Engineer: The site on this FMN-binding domain-containing protein from Cetobacterium is largely helical, with nonpolar patches among many lysines. How does a nanobody cover the greasy parts while accommodating all that charge?

Target: MKKILIFSFLISTLTFSSESIGVGKDDKYGYEIKLKLEKDSNGKIKNIEILEDNTKKSISRKALPKLIAEAKIKNSADIDSIAGATYTSDVFKKALKAALENTK

Starting nanobody: QVQLVESGGGLVQPGGRLRLSCAASGFNLDSVLMQWYRQSPGTERELVAAIIPDSGYIDYGDSVKGRFTISRDNAKTTVYLEMNSLKPEDTATYYCSAYQRSRDYWGRGTQVTVSS

Predicted structure:
Amino acid sequence: MKKILIFSFLISTLTFSSESIGVGKDDKYGYEIKLKLEKDSNGKIKNIEILEDNTKKSISRKALPKLIAEAKIKNSADIDSIAGATYTSDVFKKALKAALENTK
Amino acid sequence: QVQLVESGGGLVQPGGRLRLSCAASGFNLDSVLMQWYRQSPGTERELVAAIIPDSGYIDYGDSVKGRFTISRDNAKTTVYLEMNSLKPEDTATYYCSAYQRSRDYWGRGTQVTVSS
């Protein structure tokens, strides 16, 4: 009787993520945000790192984390603006949209 | 149902340390913004620390940077605030906050008192 030993080989797959840079500008008021977007292997937004931000710091400190959290929930730049932070929100959304378009 | 429960407050001497805990439930834990705020009588509520679990986003208020650390447990159900080198000006009620789906949620707060 022949014994057939079948070894199940577990292949550890590397999880690949993508990174991109997006810049949003408001030339009328000079606001600019530069961010780095990281997506997971399923194409979902994993991390958004603010690299540069010249908006008002007291407003952006409160608004940016909320915008990041909403972007992760919706997996999109098409998110609501934060009350009292319209310009910060608009510049962030432009930056995120640019970053999303740069990931292929 | 959404729930935020703080614990770990108390009385401590200057230079001491405390760890606050915030147990969170009813949120999408991968994308919820979790924050610690504090308030002393007669003052406005002040941001202390913020984290979005599983994202790498962490921020601190200027007055606590380098002394306080925000973190989460492996299950992301609890957010911690490790407070080191405590000063009398850190005396306040500390509130856990969550933000998700355009809504803010608040815990009841836990008292931290730094006094000789």

Analyst: Every complex here is modeled, so structures and binding outcomes alike are predictions, not measurements. Numbering is sequential along each chain, with no antibody scheme. Initially, the binder's CDR1 and CDR2 cover the target's helical stretch from Pro65 to Ile73, CDR3 meets target Lys66 and Glu70, and the framework reaches target Arg61. Each variant is compared with the reference, the best design so far.

Engineer: How does N28M/S55Y change affinity for the target?

Analyst: It probably lowers it. In CDR1, Met28 gives up Asn28's faint contact with target Ile73. In CDR2, Tyr55 trades serine's backbone hydrogen bond to target Asn47 for one to the Ile48 backbone and spreads over the neighboring surface. However, binder Ile52 loses target Lys72 and binder Tyr57 loses target Ile68, so the ring may be displacing useful packing.

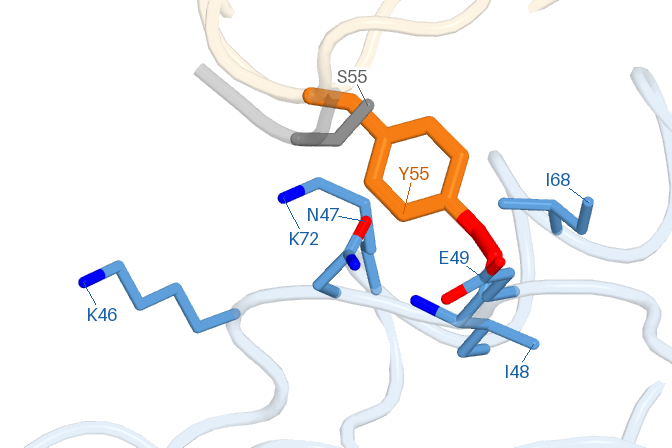
S55Y near target Asn47, Ile48 and Lys72, with the old side chain gray, the new one orange and target residues blue. Each close-up shows one of several predicted models, with close polar atoms joined by dashes; only those that persist from model to model count as bonds in the text.

Engineer: Would you expect S55Y alone to help the binder engage?

Analyst: No, it should hinder engagement greatly. Tyr55 again bonds to the target's Ile48 backbone and lies against Lys72, while binder Ile52 loses that lysine. A small residue seems to fit better here. The contacts don't explain why the drop is milder with Met28 present.

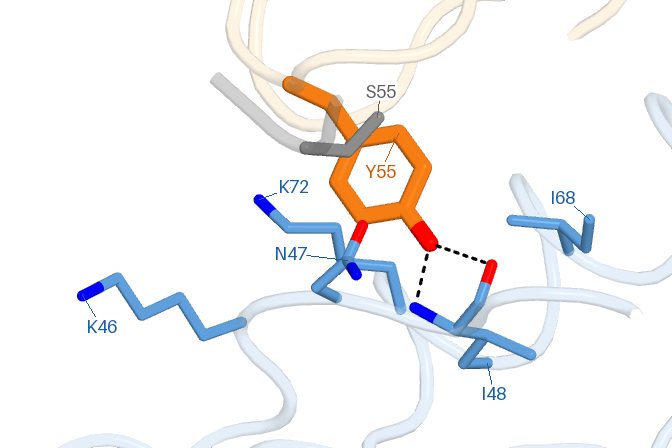
S55Y with target Lys46, Asn47, Ile48, Ile68 and Lys72.

Engineer: Does I52Y make it a weaker binder?

Analyst: Yes, much weaker in the prediction. Ile52 in CDR2 rests against target Ile68, Ala69 and Lys72. Tyrosine keeps those and adds Pro65, but binder Ser31 loses target Lys72 and Ile73, and framework Leu47 loses target Arg61. The larger ring plausibly shifts how the whole nanobody sits.

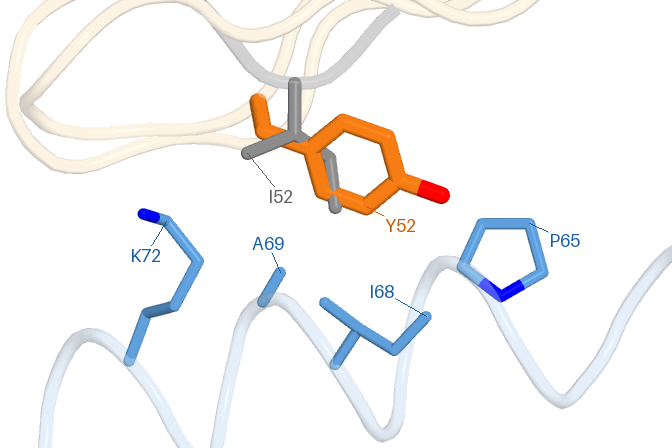
I52Y with target Pro65, Ile68, Ala69 and Lys72.

Engineer: What does Y57T/D104I do to affinity?

Analyst: It probably lowers it sharply. The model cannot place this variant reliably, so its new contacts are unknown. It removes CDR2's aromatic cover over target Pro65 and Ile68 along with CDR3's salt bridge to target Lys66, and either loss could matter.

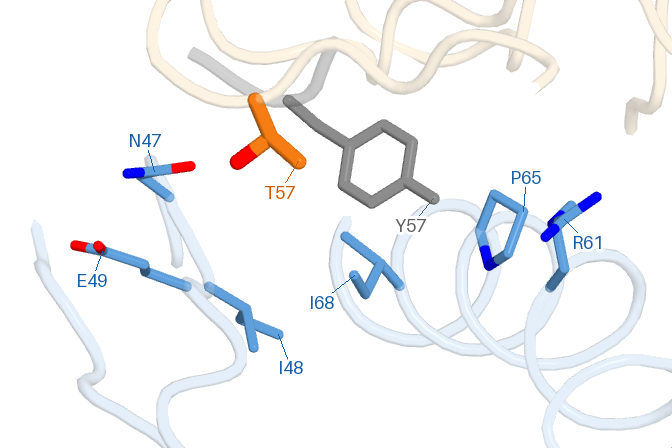
Y57T, laid onto the earlier design's pose, near target Pro65 and Ile68.

Engineer: Should R101K/D104G help engagement?

Analyst: No, it should hinder it. In CDR3, Lys101 keeps arginine's backbone hydrogen bond to target Glu70 but loses its contact with Ile73. Gly104 has no side chain to pair with target Lys66. Both losses are plausible causes, and this variant cannot separate them.

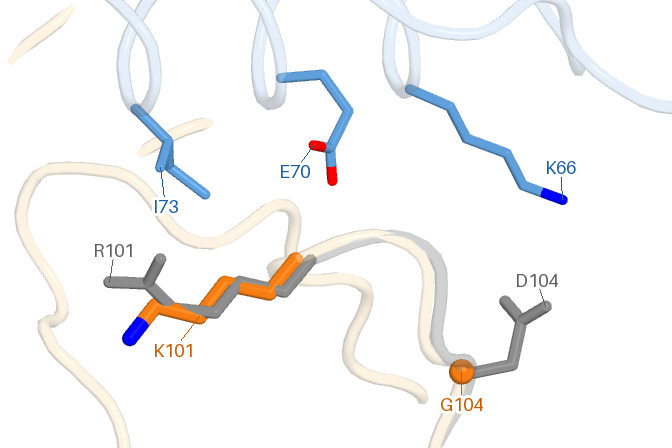
R101K/D104G with target Lys66, Glu70 and Ile73.

Engineer: Is the binder weaker with S102G?

Analyst: Not weaker; it is predicted to be stronger. This CDR3 position bonds to target Glu70 through its backbone, which glycine preserves. Binder Tyr99 gains a hydrogen bond to Glu70, while binder Arg101 loses its own and Gln100 leaves target Ile73. Glycine's conformational freedom may let the loop settle more comfortably. This variant becomes the reference.

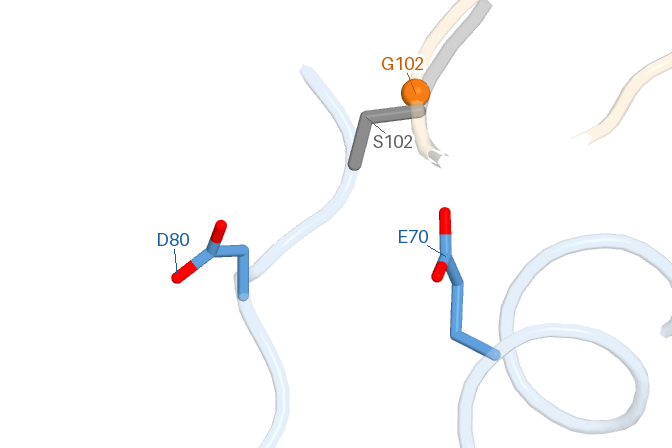
S102G with target Glu70 and Asp80.

Engineer: How does D59Y affect affinity?

Analyst: It probably reduces it. In the reference, Asp59 in CDR2 forms a salt bridge with target Arg61, whereas tyrosine only grazes it. Framework Leu47 and Asp62 also lose their hold on that arginine, suggesting that the acid helps organize this end of the interface.

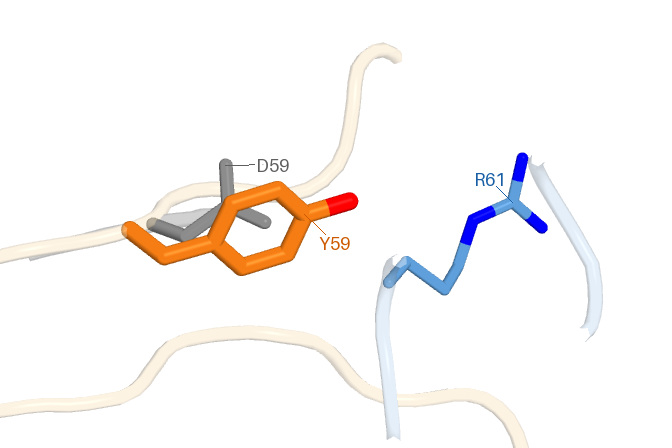
D59Y beside target Arg61.

Engineer: Would you expect S31R/L33F to help?

Analyst: No, it should hinder engagement severely, and no dependable binding arrangement emerges. In CDR1, Ser31 lies against target Lys72 and Ile73, and Leu33 against Pro65 and Lys66. Arginine could be repelled by the lysines and phenylalanine could crowd the helix, though neither is tested alone.

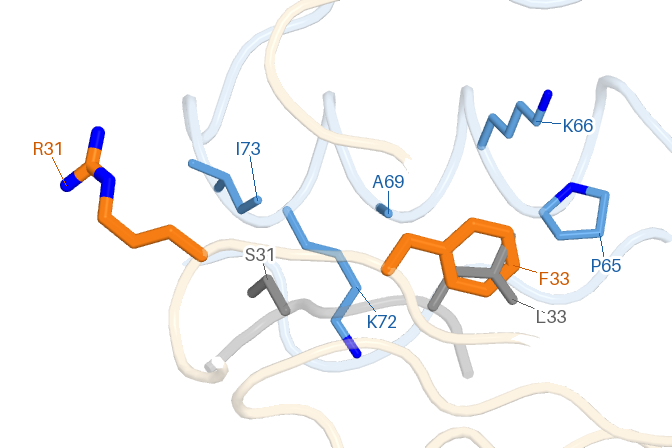
S31R/L33F with target Pro65, Lys66, Ala69, Lys72 and Ile73.

Engineer: Does L33V/G56T weaken binding?

Analyst: No, the prediction is stronger binding. Val33 keeps target Pro65 but releases Lys66, while Thr56 in CDR2, like the glycine before it, only skims the target. Binder Gln35 now hydrogen-bonds to the backbone of target Lys62, binder Tyr37 lies against that lysine, and binder Ala50 meets Pro65. Binder Ser31 and Ile52 give up some packing. The shorter valine may let the helix nestle closer, but the credit belongs to the pair. Both mutations join S102G in the reference.

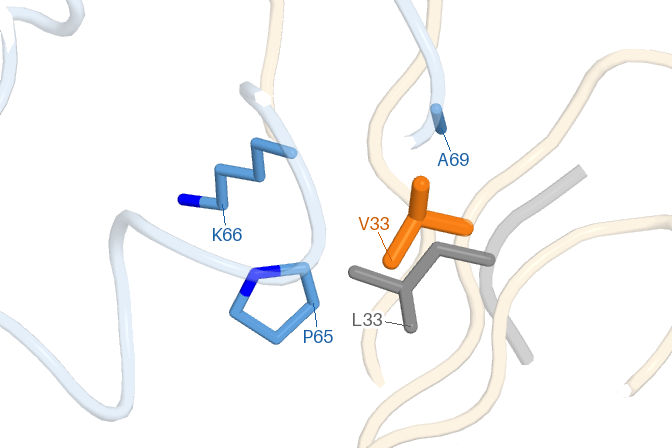
L33V with target Pro65, Lys66 and Ala69.

Engineer: How does S31D/Y99F change affinity?

Analyst: It probably leaves it unchanged, so the reference stays. Asp31 brushes target Ile73 just as serine now does. In CDR3, Phe99 keeps tyrosine's contact with target Lys66 and exchanges Glu70 for Ile82. The hydroxyl appears dispensable, at least in this combination.

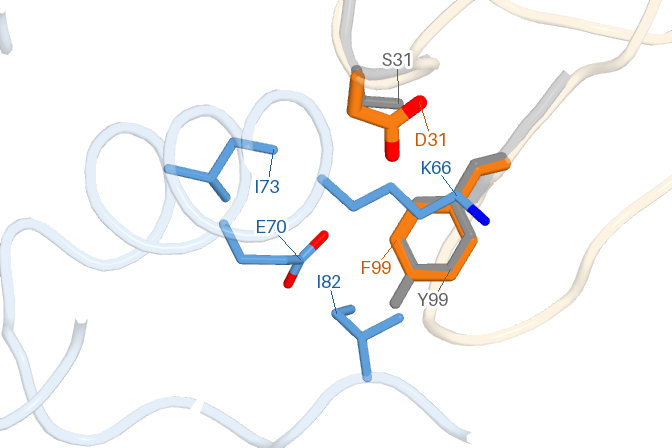
S31D/Y99F with target Lys66, Glu70, Ile73 and Ile82.

Engineer: Should Q35L help the binder engage?

Analyst: No, predicted engagement seems unaffected, and Gln35 stays. Leucine at this CDR1 position loses the hydrogen bond to target Lys62's backbone and only brushes Lys66. Meanwhile, binder Lys65 no longer sits close to the like-charged target Arg61. Those effects may cancel, or the hydrogen bond may be worth little.

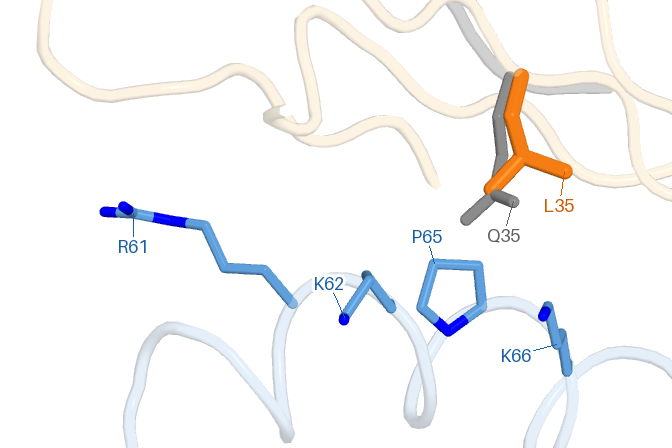
Q35L with target Arg61, Lys62, Pro65 and Lys66.

Engineer: Is V33I/Y99Q a weaker binder?

Analyst: Yes, it is expected to be far weaker, with no trustworthy placement on the target. Isoleucine adds bulk where Val33 meets target Pro65, and glutamine removes the ring lying against target Lys66 and Glu70. I suspect the missing ring, since the similarly sized leucine is accommodated at 33 in the starting design, but that is an inference.

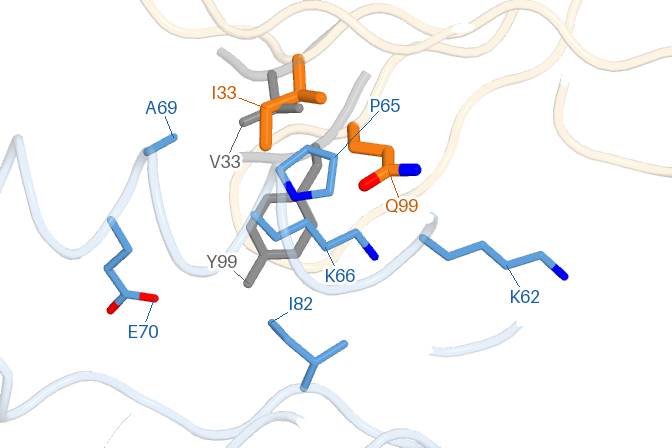
V33I/Y99Q with target Pro65, Lys66, Glu70 and Ile82.

Engineer: What happens to affinity with I52L?

Analyst: It probably falls. Leucine keeps target Pro65 and Ala69 but swaps Lys72 for Ile68, and the loss comes despite a hydrogen bond gained between binder Tyr99 and target Glu70. The two side chains are isomers, so together with the tyrosine result this suggests that isoleucine's particular shape suits the helix surface.

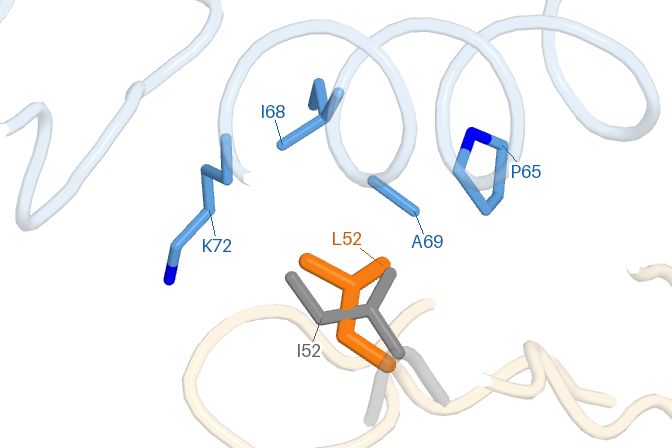
I52L with target Pro65, Ile68, Ala69 and Lys72.

Engineer: Would you expect Y57V to help engagement?

Analyst: No, it should hinder it greatly. Binder Tyr57 covers target Pro65 and Ile68, while valine scarcely reaches Ile68. Binder Lys65 also moves clear of target Arg61, without rescuing the variant. This patch seems to need a broad, long side chain, which fits the earlier variant carrying threonine.

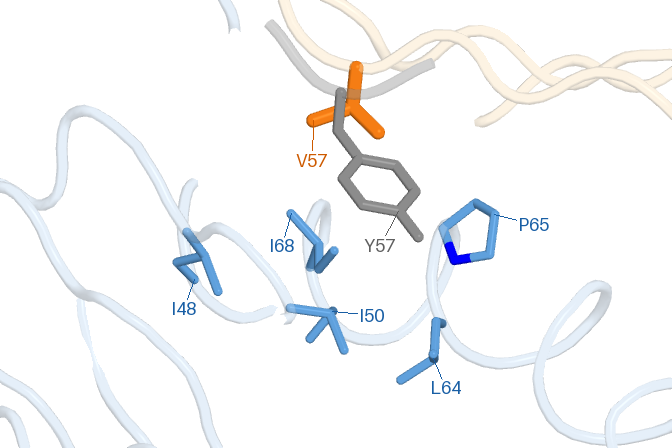
Y57V with target Leu64, Pro65 and Ile68.

Engineer: Does D54E/Y99V make binding weaker?

Analyst: Yes, predicted binding is much weaker, and the complex is too uncertain to read contacts from. In the reference, Asp54 in CDR2 forms a salt bridge with target Lys72. Glutamate keeps the charge but changes its reach, while valine removes the ring beside target Lys66. Either could be responsible, although both variants lacking an aromatic at 99 fare poorly.

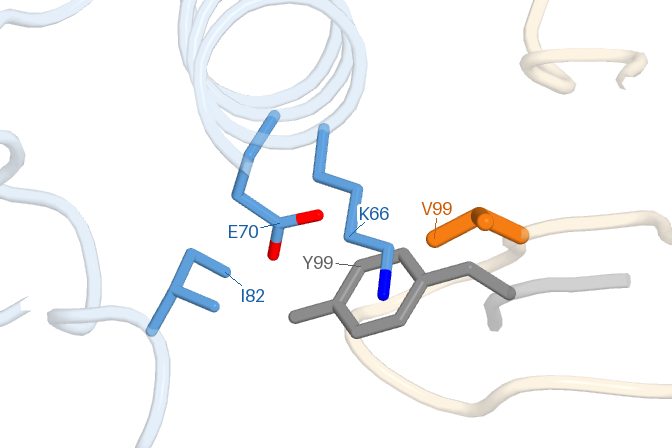
Y99V with target Lys66, Glu70 and Ile82.

Engineer: How does S31N/D54N change affinity?

Analyst: It probably lowers it steeply. Asn31 remains only loosely in touch with target Ile73. Asn54 is about aspartate's size but neutral, and the salt bridge to target Lys72 disappears. Binder Ile52 also slips from Lys72 toward Ile68. The lost charge is the likelier cause.

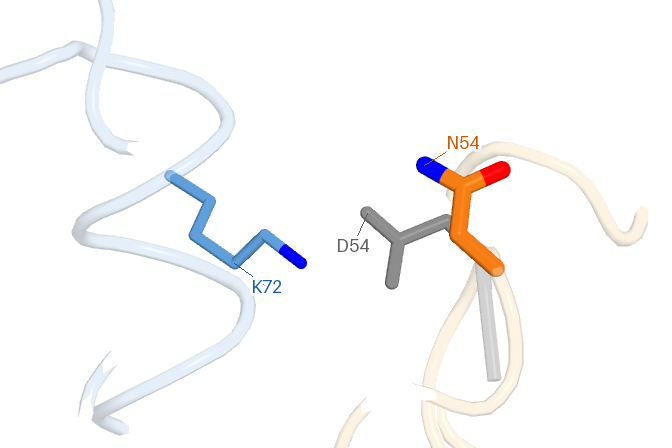
D54N beside target Lys72.

Engineer: Should V32L/D54N help the binder engage?

Analyst: No, it should be a major hindrance. Neither valine nor leucine at CDR1 position 32 holds a lasting contact, and Asn54 merely grazes target Lys72. Binder Ile52 loses Ala69 and Lys72, and gains elsewhere, including a hydrogen bond from binder Thr56 to target Asn47, don't compensate. D54N fares badly with different partners, which strengthens the case for the acid without isolating it.

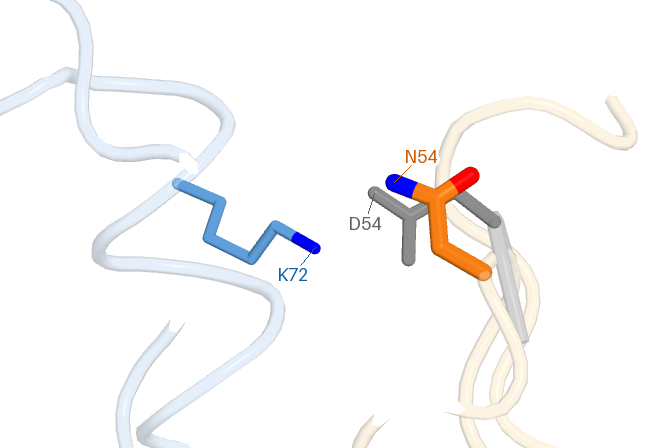
D54N and target Lys72 in the V32L/D54N variant.

Engineer: Is the binder weaker with S31V?

Analyst: Not weaker, just equivalent in the prediction, so Ser31 stays. Valine turns a glancing touch on target Ile73 into real nonpolar packing. That brings no evident benefit, perhaps because the contact lies at the rim of the interface.

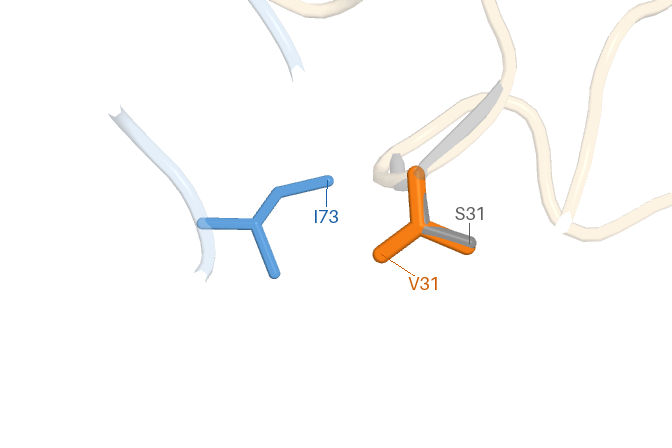
S31V beside target Ile73.

Engineer: How does D104W change affinity?

Analyst: It probably lowers it a great deal. Tryptophan lies against target Lys66 but cannot make aspartate's salt bridge. This single mutation suggests that charge pairing matters more here than surface area, consistent with the earlier variants carrying isoleucine or glycine at 104.

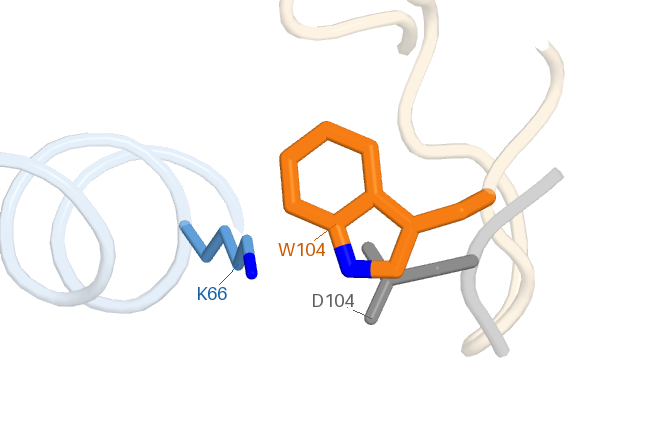
D104W beside target Lys66.

Engineer: Which design comes out best overall?

Analyst: The one carrying L33V/G56T/S102G. It is predicted to bind better than the start, with a confidently modeled interface.

Final sequence: QVQLVESGGGLVQPGGRLRLSCAASGFNLDSVVMQWYRQSPGTERELVAAIIPDSTYIDYGDSVKGRFTISRDNAKTTVYLEMNSLKPEDTATYYCSAYQRGRDYWGRGTQVTVSS

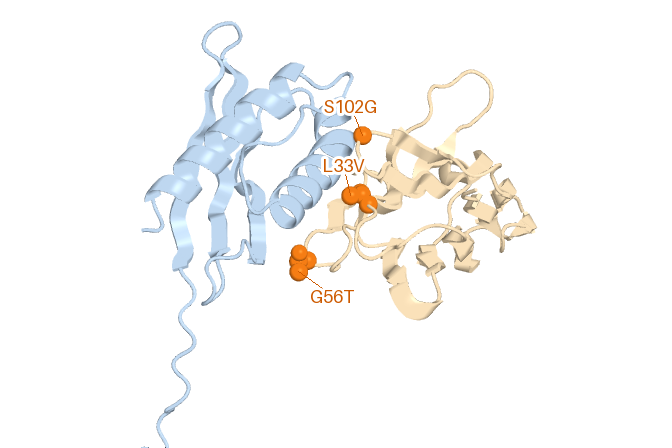
The whole final complex, with the target pale blue, the binder pale orange and side chains that differ from the start as orange spheres.

Engineer: So what does this target want from a binder?

Analyst: The predictions favor a closely fitted nonpolar center flanked by acids. On the binder, Ile52 and Tyr57 cover the target's Pro65, Ile68, Ala69 and the aliphatic stem of Lys72. Val33, introduced with Thr56, also meets Pro65. Position 99 appears to want an aromatic ring against target Lys66, and glycine is favored at 102. Around that center, binder Asp54 pairs with target Lys72, Asp59 with Arg61, and Asp104 with Lys66. Framework Asp62 bridges target Lys57 and Arg61, though no variant tests it.

Binder positions 31 and 35 tolerate some change without predicted gain. The predictions argue against neutralizing the acids at 54, 59 or 104, shrinking the rings at 57 or 99, reshaping Ile52, or putting tyrosine at 55. Extra contacts are a poor trade when they come at the cost of a salt bridge or the fit against the helix.